A nanobody against the ATPase component of a Chthonomonas metal ion transporter

The target was the ATPase component of an ABC-type metal ion transport system from Chthonomonas, or possibly a single domain of that protein.

Target sequence: MASKRSVRVRLDYPLNRVAEPVVYHLVTEFRLVPNIRRAQIDSRVGGWIALELDGSEEDLEAAMNYLNDLGITVTPIDETEDWNV

Starting nanobody (VHH) sequence: QVQLVETGGGLVQAGGSLRLSCVASGGTLSDYNAGWFRQAPGKERDFVAGINKSGTTTYYQDSVKGRFTISRDNAKNTVYLQMNSLKPEDTAVYYCKASESLLALFFGGDAVWGRGTLVTVSS

Folding the sequences together gives this model.
């Protein structure tokens, strides 16, 4: 059985990547289940998404490489961040 | 069992530069993904930068992108963090971390930590 893991990440988009359908690709290409908790997208200053990603460790690692190759900043989310506000 | 020791910390004025080193012993660092974390007083350890085993892929927290550079020299069993354009908010104890798993490096799991080196950036 493949190892399954849930991770919490913040993705910060540069301006040239705001239109990229990243969440679509995370589902269709990497078979991940995203749960978007917060997002702020602004065409003038870029954007960010805080989300939980569920999937195999192999798929999660591949997705991190994909995001990084696009110039999207991938950082782990501190447990102290308020997801429900 | 691999052990990690950080050096290069110190006091520097805002706008200055420092280079941190993380030297591994008791193992081969090239078998590990490596990263730097930092802990400011009263805060949790935060991710700063990471580098995969081969050194082909690097990761950075958004606040340090363009200012900090992670690199590795596998012949010297060492990982570096070049810190430029330092700001007072970069003041923290900097920790080296290594893991065979990229996910464990980022999100927790089986990993080894160094003892830390203090960086103080004065205004």
């Amino acid at each position: 059985m493949a190892s399954k893991r849930s991770v919490r990440v913040r993705l910060d988009y540069p301006l040239n990547r705001v239109a990229e359908p990243v969440v679509y690709h995370l589902v269709t290409e990497f078979r991940l289940v995203p749960n978007i908790r917060r997002a702020q997208i602004d065409s003038r200053v870029g954007g960010w998404i805080a989300l939980e990603l569920d999937g195999s460790e192999e798929d999660l690692e591949a997705a991190m490489n994909y995001l990084n190759d696009l110039g999207i900043t991938v950082t782990p989310i501190d447990e102290t961040e308020d997801w429900n506000v | 069992q691999v052990q990690l020791v950080e050096t290069g910390g110190g006091l520097v004025q805002a706008g200055g530069s420092l280079r941190l080193s993380c030297v591994a012993s008791g193992g081969t660092l090239s078998d590990y993904n490596a990263g730097w974390f930092r802990q400011a007083p009263g805060k949790e350890r935060d991710f700063v930068a990471g580098i995969n085993k081969s050194g082909t892929t690097t990761y950075y927290q958004d606040s340090v992108k363009g200012r900090f550079t992670i690199s590795r020299d596998n012949a010297k069993n060492t990982v570096y963090l070049q810190m430029n354009s330092l700001k007072p908010e970069d003041t923290a104890v900097y920790y080296c971390k290594a893991s065979e798993s990229l996910l464990a490096l980022f999100f927790g799991g089986d990993a080894v930590w160094g003892r830390g080196t203090l960086v103080t950036v004065s205004s």

Residues are numbered sequentially along each chain, without an antibody numbering scheme. The site on the target combined a helical surface (Glu57, Leu60, Glu61, Met64, Asn65 and Asn68) with strand residues (Arg5, Val7 to Arg10, Asp12 and Thr73 to Pro76) and the loop residue Asp78. Every structure and binding outcome here came from computation rather than experiment.

In the starting model, the nanobody's CDR3 laid Leu102, Leu103, Phe106 and Phe107 across the helical and strand surfaces. Its CDR2 met the helical side through Thr58 and Tyr59, while framework residues lay along target Thr73 to Pro76. Each candidate was made from the parent sequence, meaning the best design up to that point, and every swap was in the nanobody.

1. The pair p.Ser99Thr and p.Ala104Val, both in CDR3, was predicted to be strongly unfavorable for binding. Ser99 had made no steady contact with the target, and Ala104 had only grazed target Arg5. Both swaps added branching next to the backbone, which can restrict a loop's shape, but the candidate could not be placed reliably on the target and the contacts offered no explanation. The starting design remained the parent.

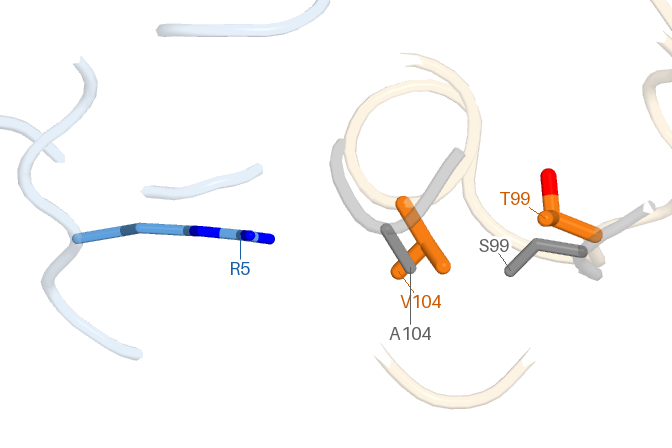
The swaps p.Ala104Val and p.Ser99Thr with target Arg5, showing old side chains in gray, new ones in orange and target residues in blue. Throughout, dashed lines are the polar contacts of just the one model drawn; only those that persist from model to model count as bonds in the text.

2. The binder with p.Thr57Ser in CDR2 and p.Ala104Met in CDR3 was expected to bind less avidly than the parent sequence. Thr57 had brushed target Asn65 and Asn68, and Ala104 had been equally peripheral. No dependable arrangement of the complex emerged, so the cost could not be assigned to the lost methyl group or the longer methionine. The candidate was dropped.

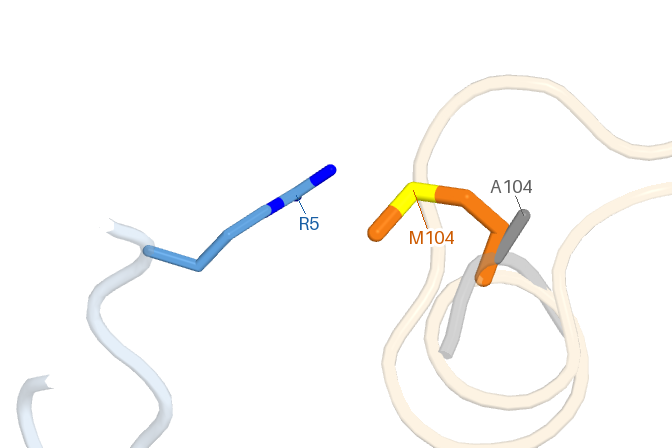
The swap p.Ala104Met with target Arg5.

3. On this prediction, p.Thr57Ser, p.Leu103Ile and p.Ala104Val together would make binding stronger. Ile103 rested against target Arg5, Glu57, Leu60 and Glu61, as leucine had; an aliphatic side chain suits such a surface because even charged residues offer nonpolar stems. Ser57 grazed target Asn65, Val104 grazed target Arg5 and Glu57, and the nanobody's unchanged Ser101 gained a hydrogen bond to target Glu57. That bond suggested a subtly reseated CDR3, although no single swap could be credited. All three were carried forward in the new parent sequence.

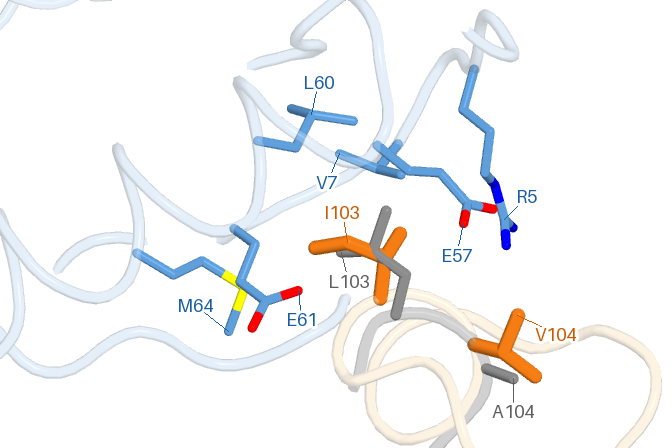
The swaps p.Leu103Ile and p.Ala104Val with target Arg5, Glu57, Leu60 and Glu61.

4. The CDR3 swaps p.Phe106Leu and p.Phe107Gly were computed to be highly unfavorable for binding. Both rings had lain against target Met64 and Pro76, and Phe107 had also covered target Val7 and Val9 while its backbone hydrogen-bonded to target Arg5. The candidate found no convincing position. Glycine has no side chain to cover this hydrophobic patch, a plausible cause that the double swap did not isolate.

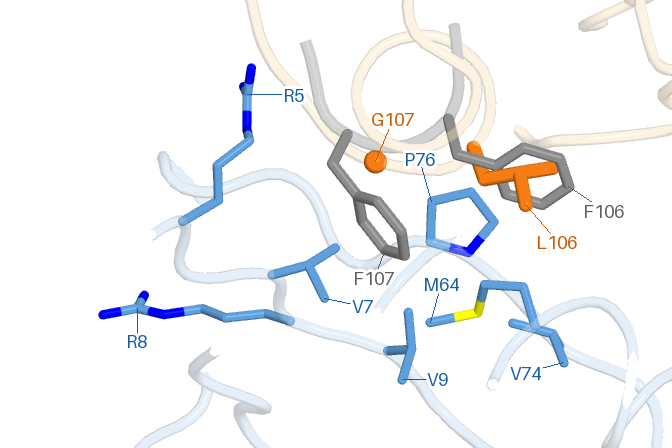
The swaps p.Phe107Gly and p.Phe106Leu with target Val7, Val9, Met64 and Pro76.

5. With p.Ser57Asn and p.Leu102Phe, the nanobody was predicted to bind less avidly than its parent. Asn57 formed a hydrogen bond to target Asn65, and Phe102 kept leucine's contact with target Glu61 while reaching target Met64. The nanobody's Phe106 also picked up target Thr75. These apparent gains did not explain the decline, and neither swap was kept.

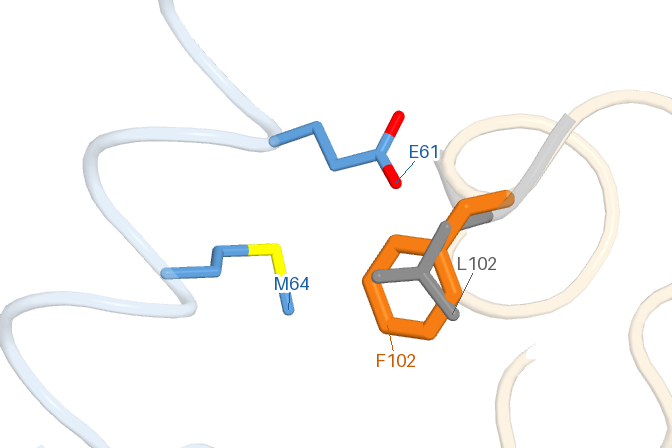
The swap p.Leu102Phe with target Glu61 and Met64.

6. As modelled, the CDR2 swaps p.Ser57Asn, p.Thr58Glu and p.Tyr59Arg would make binding much weaker. Asn57 hydrogen-bonded to target Asn65 and Asn68, and Glu58 preserved the backbone bond to the latter. Like tyrosine, Arg59 lay against target Met64 and Asn68 and bonded to Asn65, and it added a bond to the Met64 backbone. Framework Lys65, however, lost its packing against target Thr73. The extra hydrogen bonds may not have repaid the cost of drawing charged groups out of water and giving up an aromatic ring.

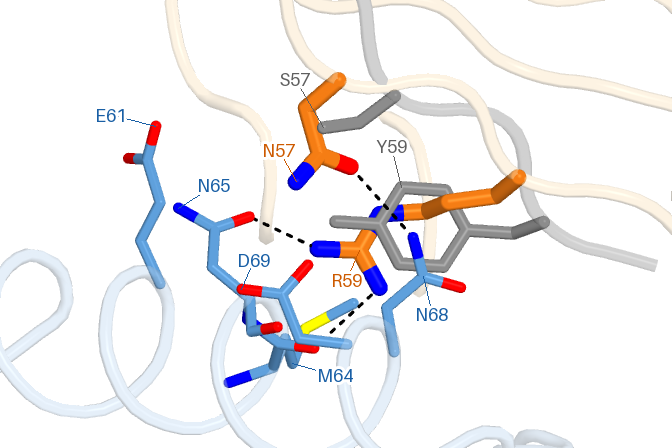
The swaps p.Tyr59Arg and p.Ser57Asn with target Met64, Asn65 and Asn68.

7. The combination of p.Phe106Tyr and p.Gly108Ala in CDR3 was markedly unfavorable for predicted binding. Tyr106 stayed on target Met64 and Pro76 and reached target Val74, hydrogen-bonding to its backbone, while Ala108 retained the backbone bond to target Arg5. The losses appeared elsewhere: nanobody Tyr59 and Phe107 both left target Met64, and Phe107 lost its own bond to Arg5. Accommodating the added hydroxyl or methyl group had perhaps displaced these neighbors.

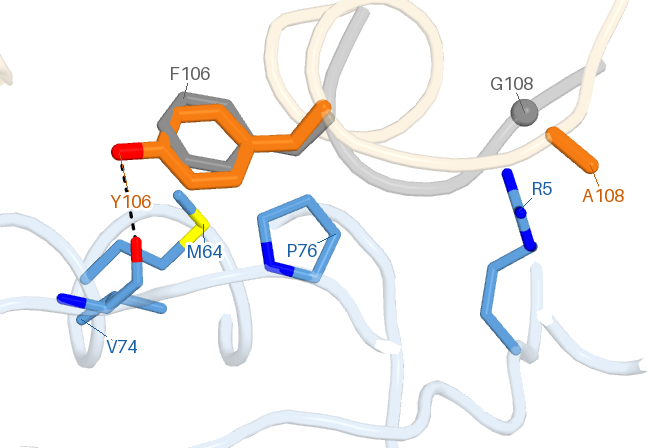
The swaps p.Phe106Tyr and p.Gly108Ala with target Arg5, Met64, Val74 and Pro76.

8. The candidate carrying p.Tyr59Asp and p.Ile103Leu was expected to bind far less avidly than the parent sequence. Its placement was too uncertain to yield contacts. Leucine at 103 had already fitted in the starting design, so suspicion fell on Asp59, a short, charged side chain poorly suited to replacing a ring against target Met64 and Asn68.

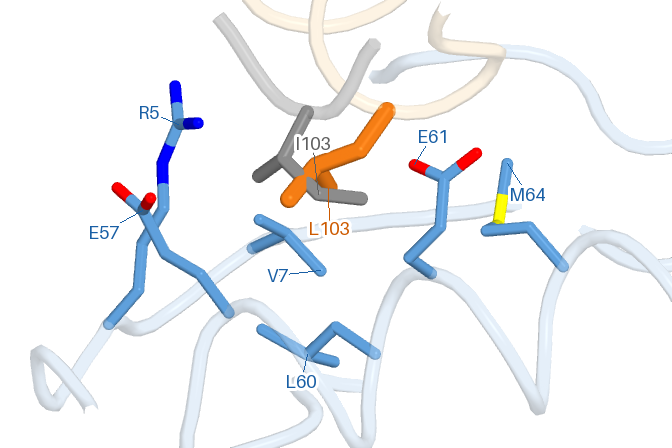
The swap p.Ile103Leu with target Arg5, Glu57, Leu60 and Glu61.

9. According to the prediction, p.Tyr59Leu with p.Phe106Ile would weaken binding greatly. Leu59 merely skimmed target Met64 and Val74 and could not reproduce tyrosine's hydrogen bond to target Asn65. Ile106 held target Pro76 but lost Met64. Hydrogen bonds from nanobody Thr58 to target Asn68 and from nanobody Asp62 to target Thr73 also disappeared. Hydrophobicity alone seemed insufficient when both rings were exchanged for smaller shapes.

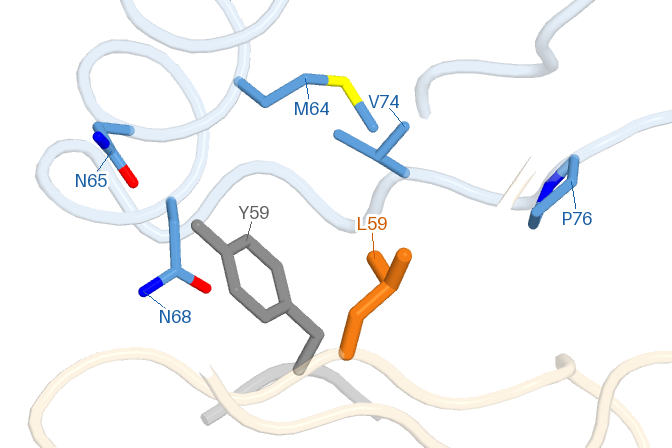
The swap p.Tyr59Leu with target Met64, Asn65, Asn68 and Val74.

10. The CDR3 swaps p.Ser101Arg, p.Leu102Pro and p.Val104Ala were modelled as very unfavorable for binding. In the parent, Ser101 had bonded to target Glu57, Leu102 had leaned on target Glu61, and Val104 had made only glancing contacts. No trustworthy complex was obtained. Arginine might have complemented those glutamates, but its bulk, or proline's constraint on the backbone, could have distorted the loop.

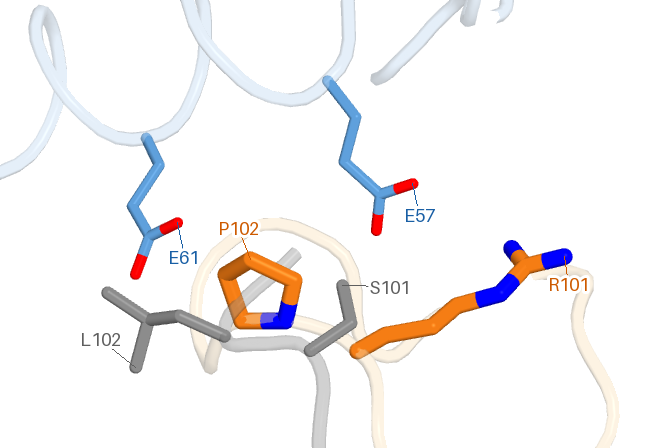
The swaps p.Ser101Arg and p.Leu102Pro with target Glu57 and Glu61.

11. The binder bearing p.Ile103Asp, p.Phe106Met and p.Phe107Leu was predicted to hold the target much less avidly than the parent did. It adopted no well-defined binding mode. Aspartate brought a negative charge to a position that had touched target Glu57 and Glu61, so repulsion was likely, and the simultaneous removal of both rings from target Met64 and Pro76 may have compounded it.

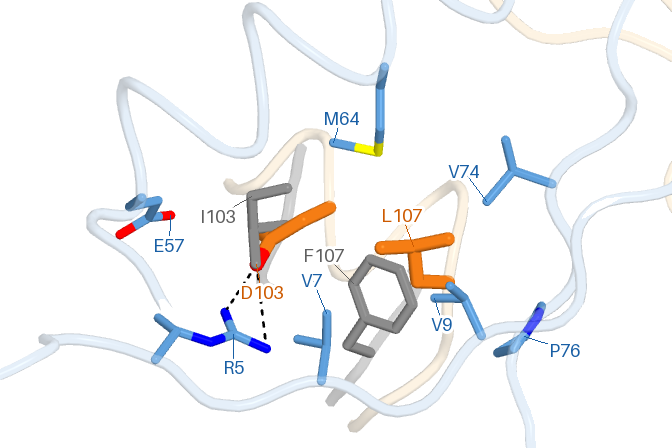
The swaps p.Ile103Asp and p.Phe107Leu with target Val7, Val9, Glu57 and Met64.

12. By the computation, p.Phe106Thr and p.Phe107Leu would make binding far weaker. The candidate could not be positioned with confidence, even with Ile103 intact. A small, polar threonine and a leucine probably offered too little surface for the patch of target Val7, Val9, Met64 and Pro76 that the two phenylalanines had covered.

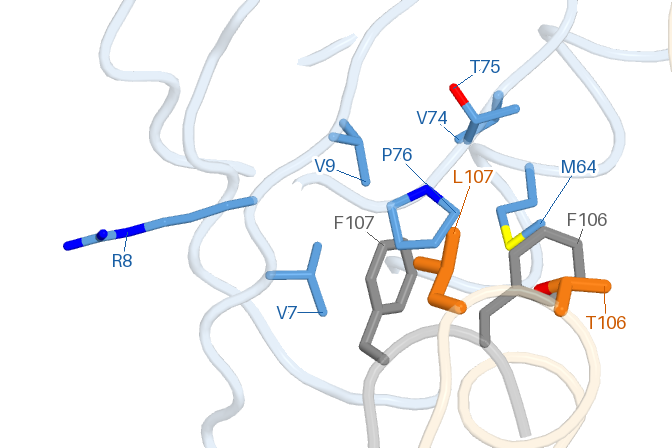
The swaps p.Phe107Leu and p.Phe106Thr with target Val7, Val9, Met64 and Pro76.

13. Pairing p.Tyr59Leu with p.Ile103Arg was predicted to be severely unfavorable for binding. The resulting geometry was unreliable. Arginine could in principle have paired with target Glu57 or Glu61, but isoleucine's partners had also included the target's nonpolar Leu60 and positive Arg5. Because Leu59 had appeared in another poor candidate, the arginine's own effect remained uncertain.

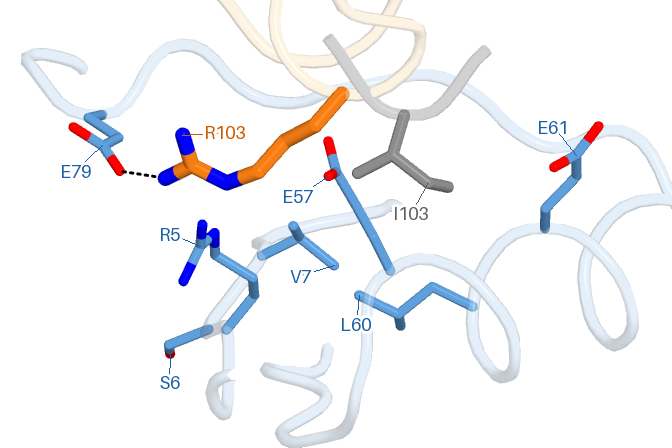
The swap p.Ile103Arg with target Arg5, Glu57, Leu60 and Glu61.

14. With p.Ser57Thr and p.Phe107Val, the binder was expected to engage the target far less avidly than the parent sequence. No credible placement was found. Threonine simply restored the starting residue at a lightly touching position, so the likelier cause was valine, too short to span target Val7, Val9, Met64 and Pro76 as the ring had.

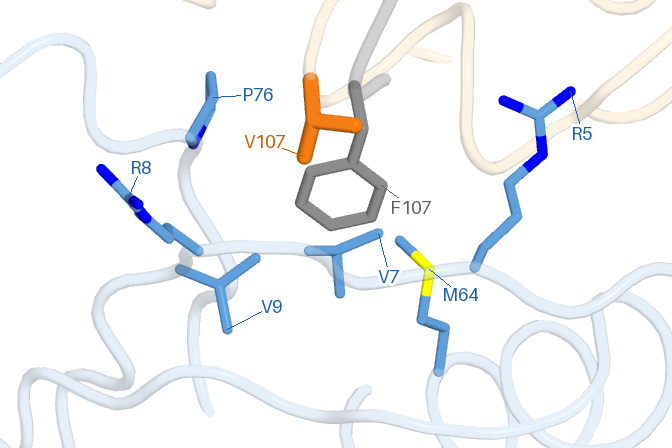
The swap p.Phe107Val with target Val7, Val9, Met64 and Pro76.

15. On this prediction, p.Ser57Gln, p.Phe106Leu and p.Phe107Gly would leave binding much weaker. Gln57 lay against target Asn65 and hydrogen-bonded to Asn68, and nanobody Ile103 gained target Val7. However, Leu106 retained only target Met64, Gly107 scarcely reached target Pro76, and Gly108 lost its backbone bond to target Arg5. Closer contact in CDR2 apparently could not compensate for vacating the hydrophobic patch.

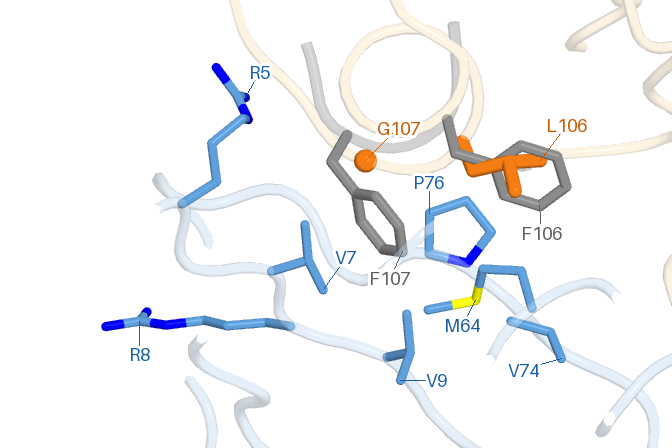
The swaps p.Phe107Gly and p.Phe106Leu with target Arg5, Val7, Met64 and Pro76.

16. The swaps p.Tyr59His and p.Phe106Ile were computed to be strongly unfavorable for binding. Ile106 kept both of phenylalanine's partners, target Met64 and Pro76. His59 still touched target Met64 but lost the packing against Asn68 and the hydrogen bond to Asn65, which bonded to nanobody Ser57 instead. The smaller ring may have covered the helix poorly, although a cost from isoleucine's shape could not be excluded.

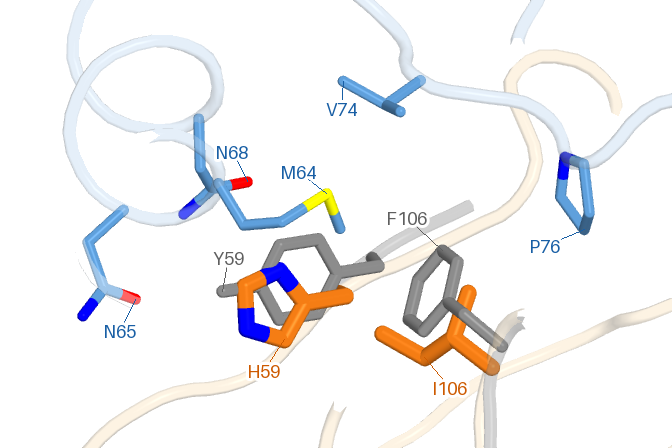
The swaps p.Tyr59His and p.Phe106Ile with target Met64, Asn65, Asn68 and Pro76.

17. The candidate with p.Ile103Met and p.Phe107Val was predicted to bind much less avidly than its parent. Its contacts could not be established. Valine again replaced the ring that had bridged the target's strands and helix, which pointed to a need for size at 107. Whether flexible methionine suited the surface around target Leu60 was left unresolved.

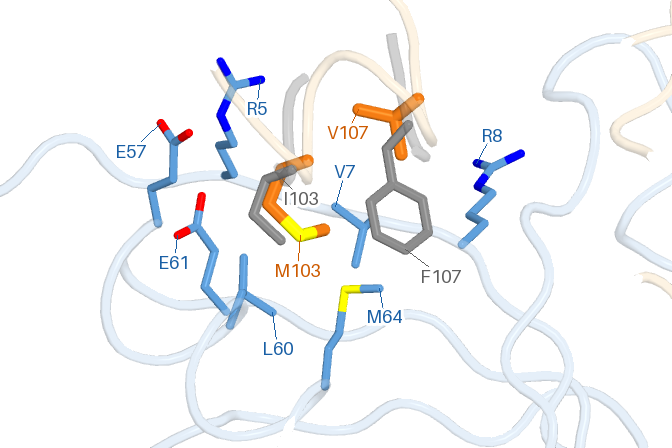
The swaps p.Ile103Met and p.Phe107Val with target Val7, Leu60, Glu61 and Met64.

18. As modelled, p.Leu102Lys and p.Phe107Ile would weaken binding sharply. Lysine offered a positive charge where leucine had touched target Glu61, but the complex was too poorly defined to show a salt bridge. Isoleucine, though very hydrophobic, probably lacked the reach and flat face that Phe107 had presented to the target.

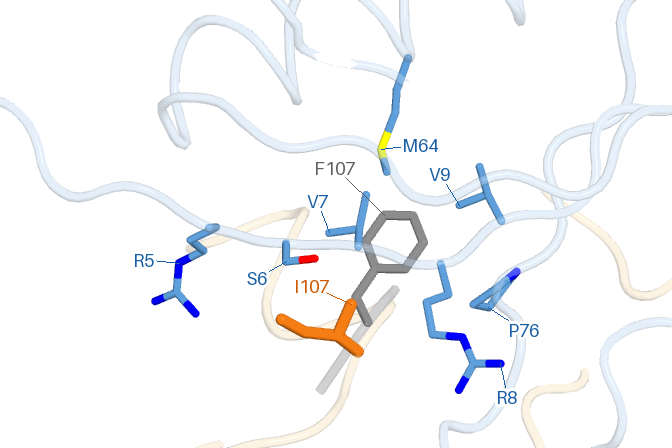
The swap p.Phe107Ile with target Val7, Val9, Met64 and Pro76.

19. The pair p.Ser57Met and p.Phe106Leu was predicted to be favorable for binding. Met57 lay along target Asn65 and Asn68, where serine had hardly made contact, while Leu106 kept target Pro76 and released Met64. Nanobody Tyr59 moved onto target Val74, giving up Met64 and its bond to Asn65, and nanobody Thr58 lost its backbone bond to target Asn68. Framework Asp62 gained a salt bridge with target Arg10, although framework Lys65 also approached that like charge. The interface seemed to have resettled, with neither swap separable from the other. Leu106 had earlier fared badly beside Gly107, which now further implicated the glycine. Both swaps were kept.

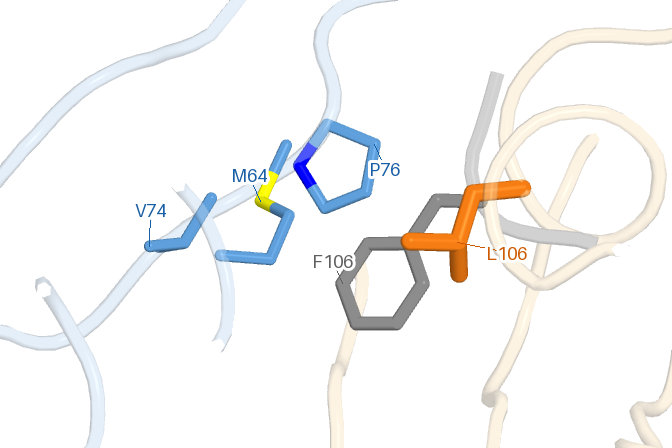
The swap p.Phe106Leu with target Met64, Val74 and Pro76.

Candidate 19 was the best design overall, with a confidently modelled interface and far better predicted binding than the start. Its net changes were p.Thr57Met, p.Leu103Ile, p.Ala104Val and p.Phe106Leu.

Final sequence: QVQLVETGGGLVQAGGSLRLSCVASGGTLSDYNAGWFRQAPGKERDFVAGINKSGTMTYYQDSVKGRFTISRDNAKNTVYLQMNSLKPEDTAVYYCKASESLIVLLFGGDAVWGRGTLVTVSS

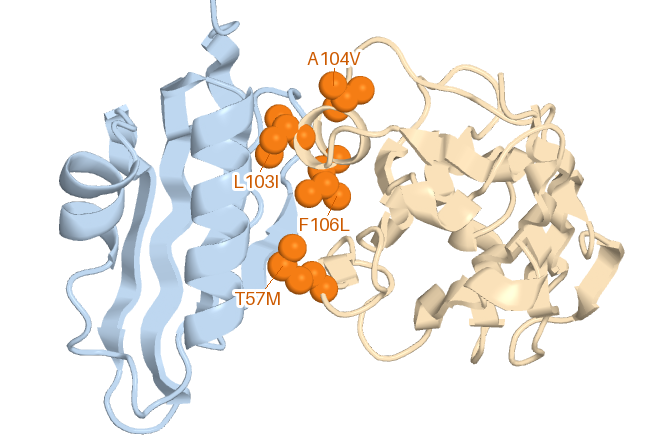
The whole final complex, with the target in pale blue, the nanobody in pale orange and the side chains that differ from the start as orange spheres.

For this target, the predictions favored a hydrophobic CDR3 built around Phe107, whose ring covered target Val7, Val9, Met64 and Pro76 while its backbone and that of Gly108 bonded to target Arg5. Aliphatic side chains completed the loop's contacts, with Leu102 and Ile103 against the helix and Leu106 against target Pro76. Outside CDR3, the favored design had a long, nonpolar methionine at 57, tyrosine at 59 and an acidic residue at 62 facing target Arg10.

The predictions disfavored every candidate that shrank Phe107, replaced Tyr59 or introduced a charge at nanobody positions 101 to 103, though each such change came with other swaps. They also gave little reason to pursue extra hydrogen bonds at the expense of nonpolar packing.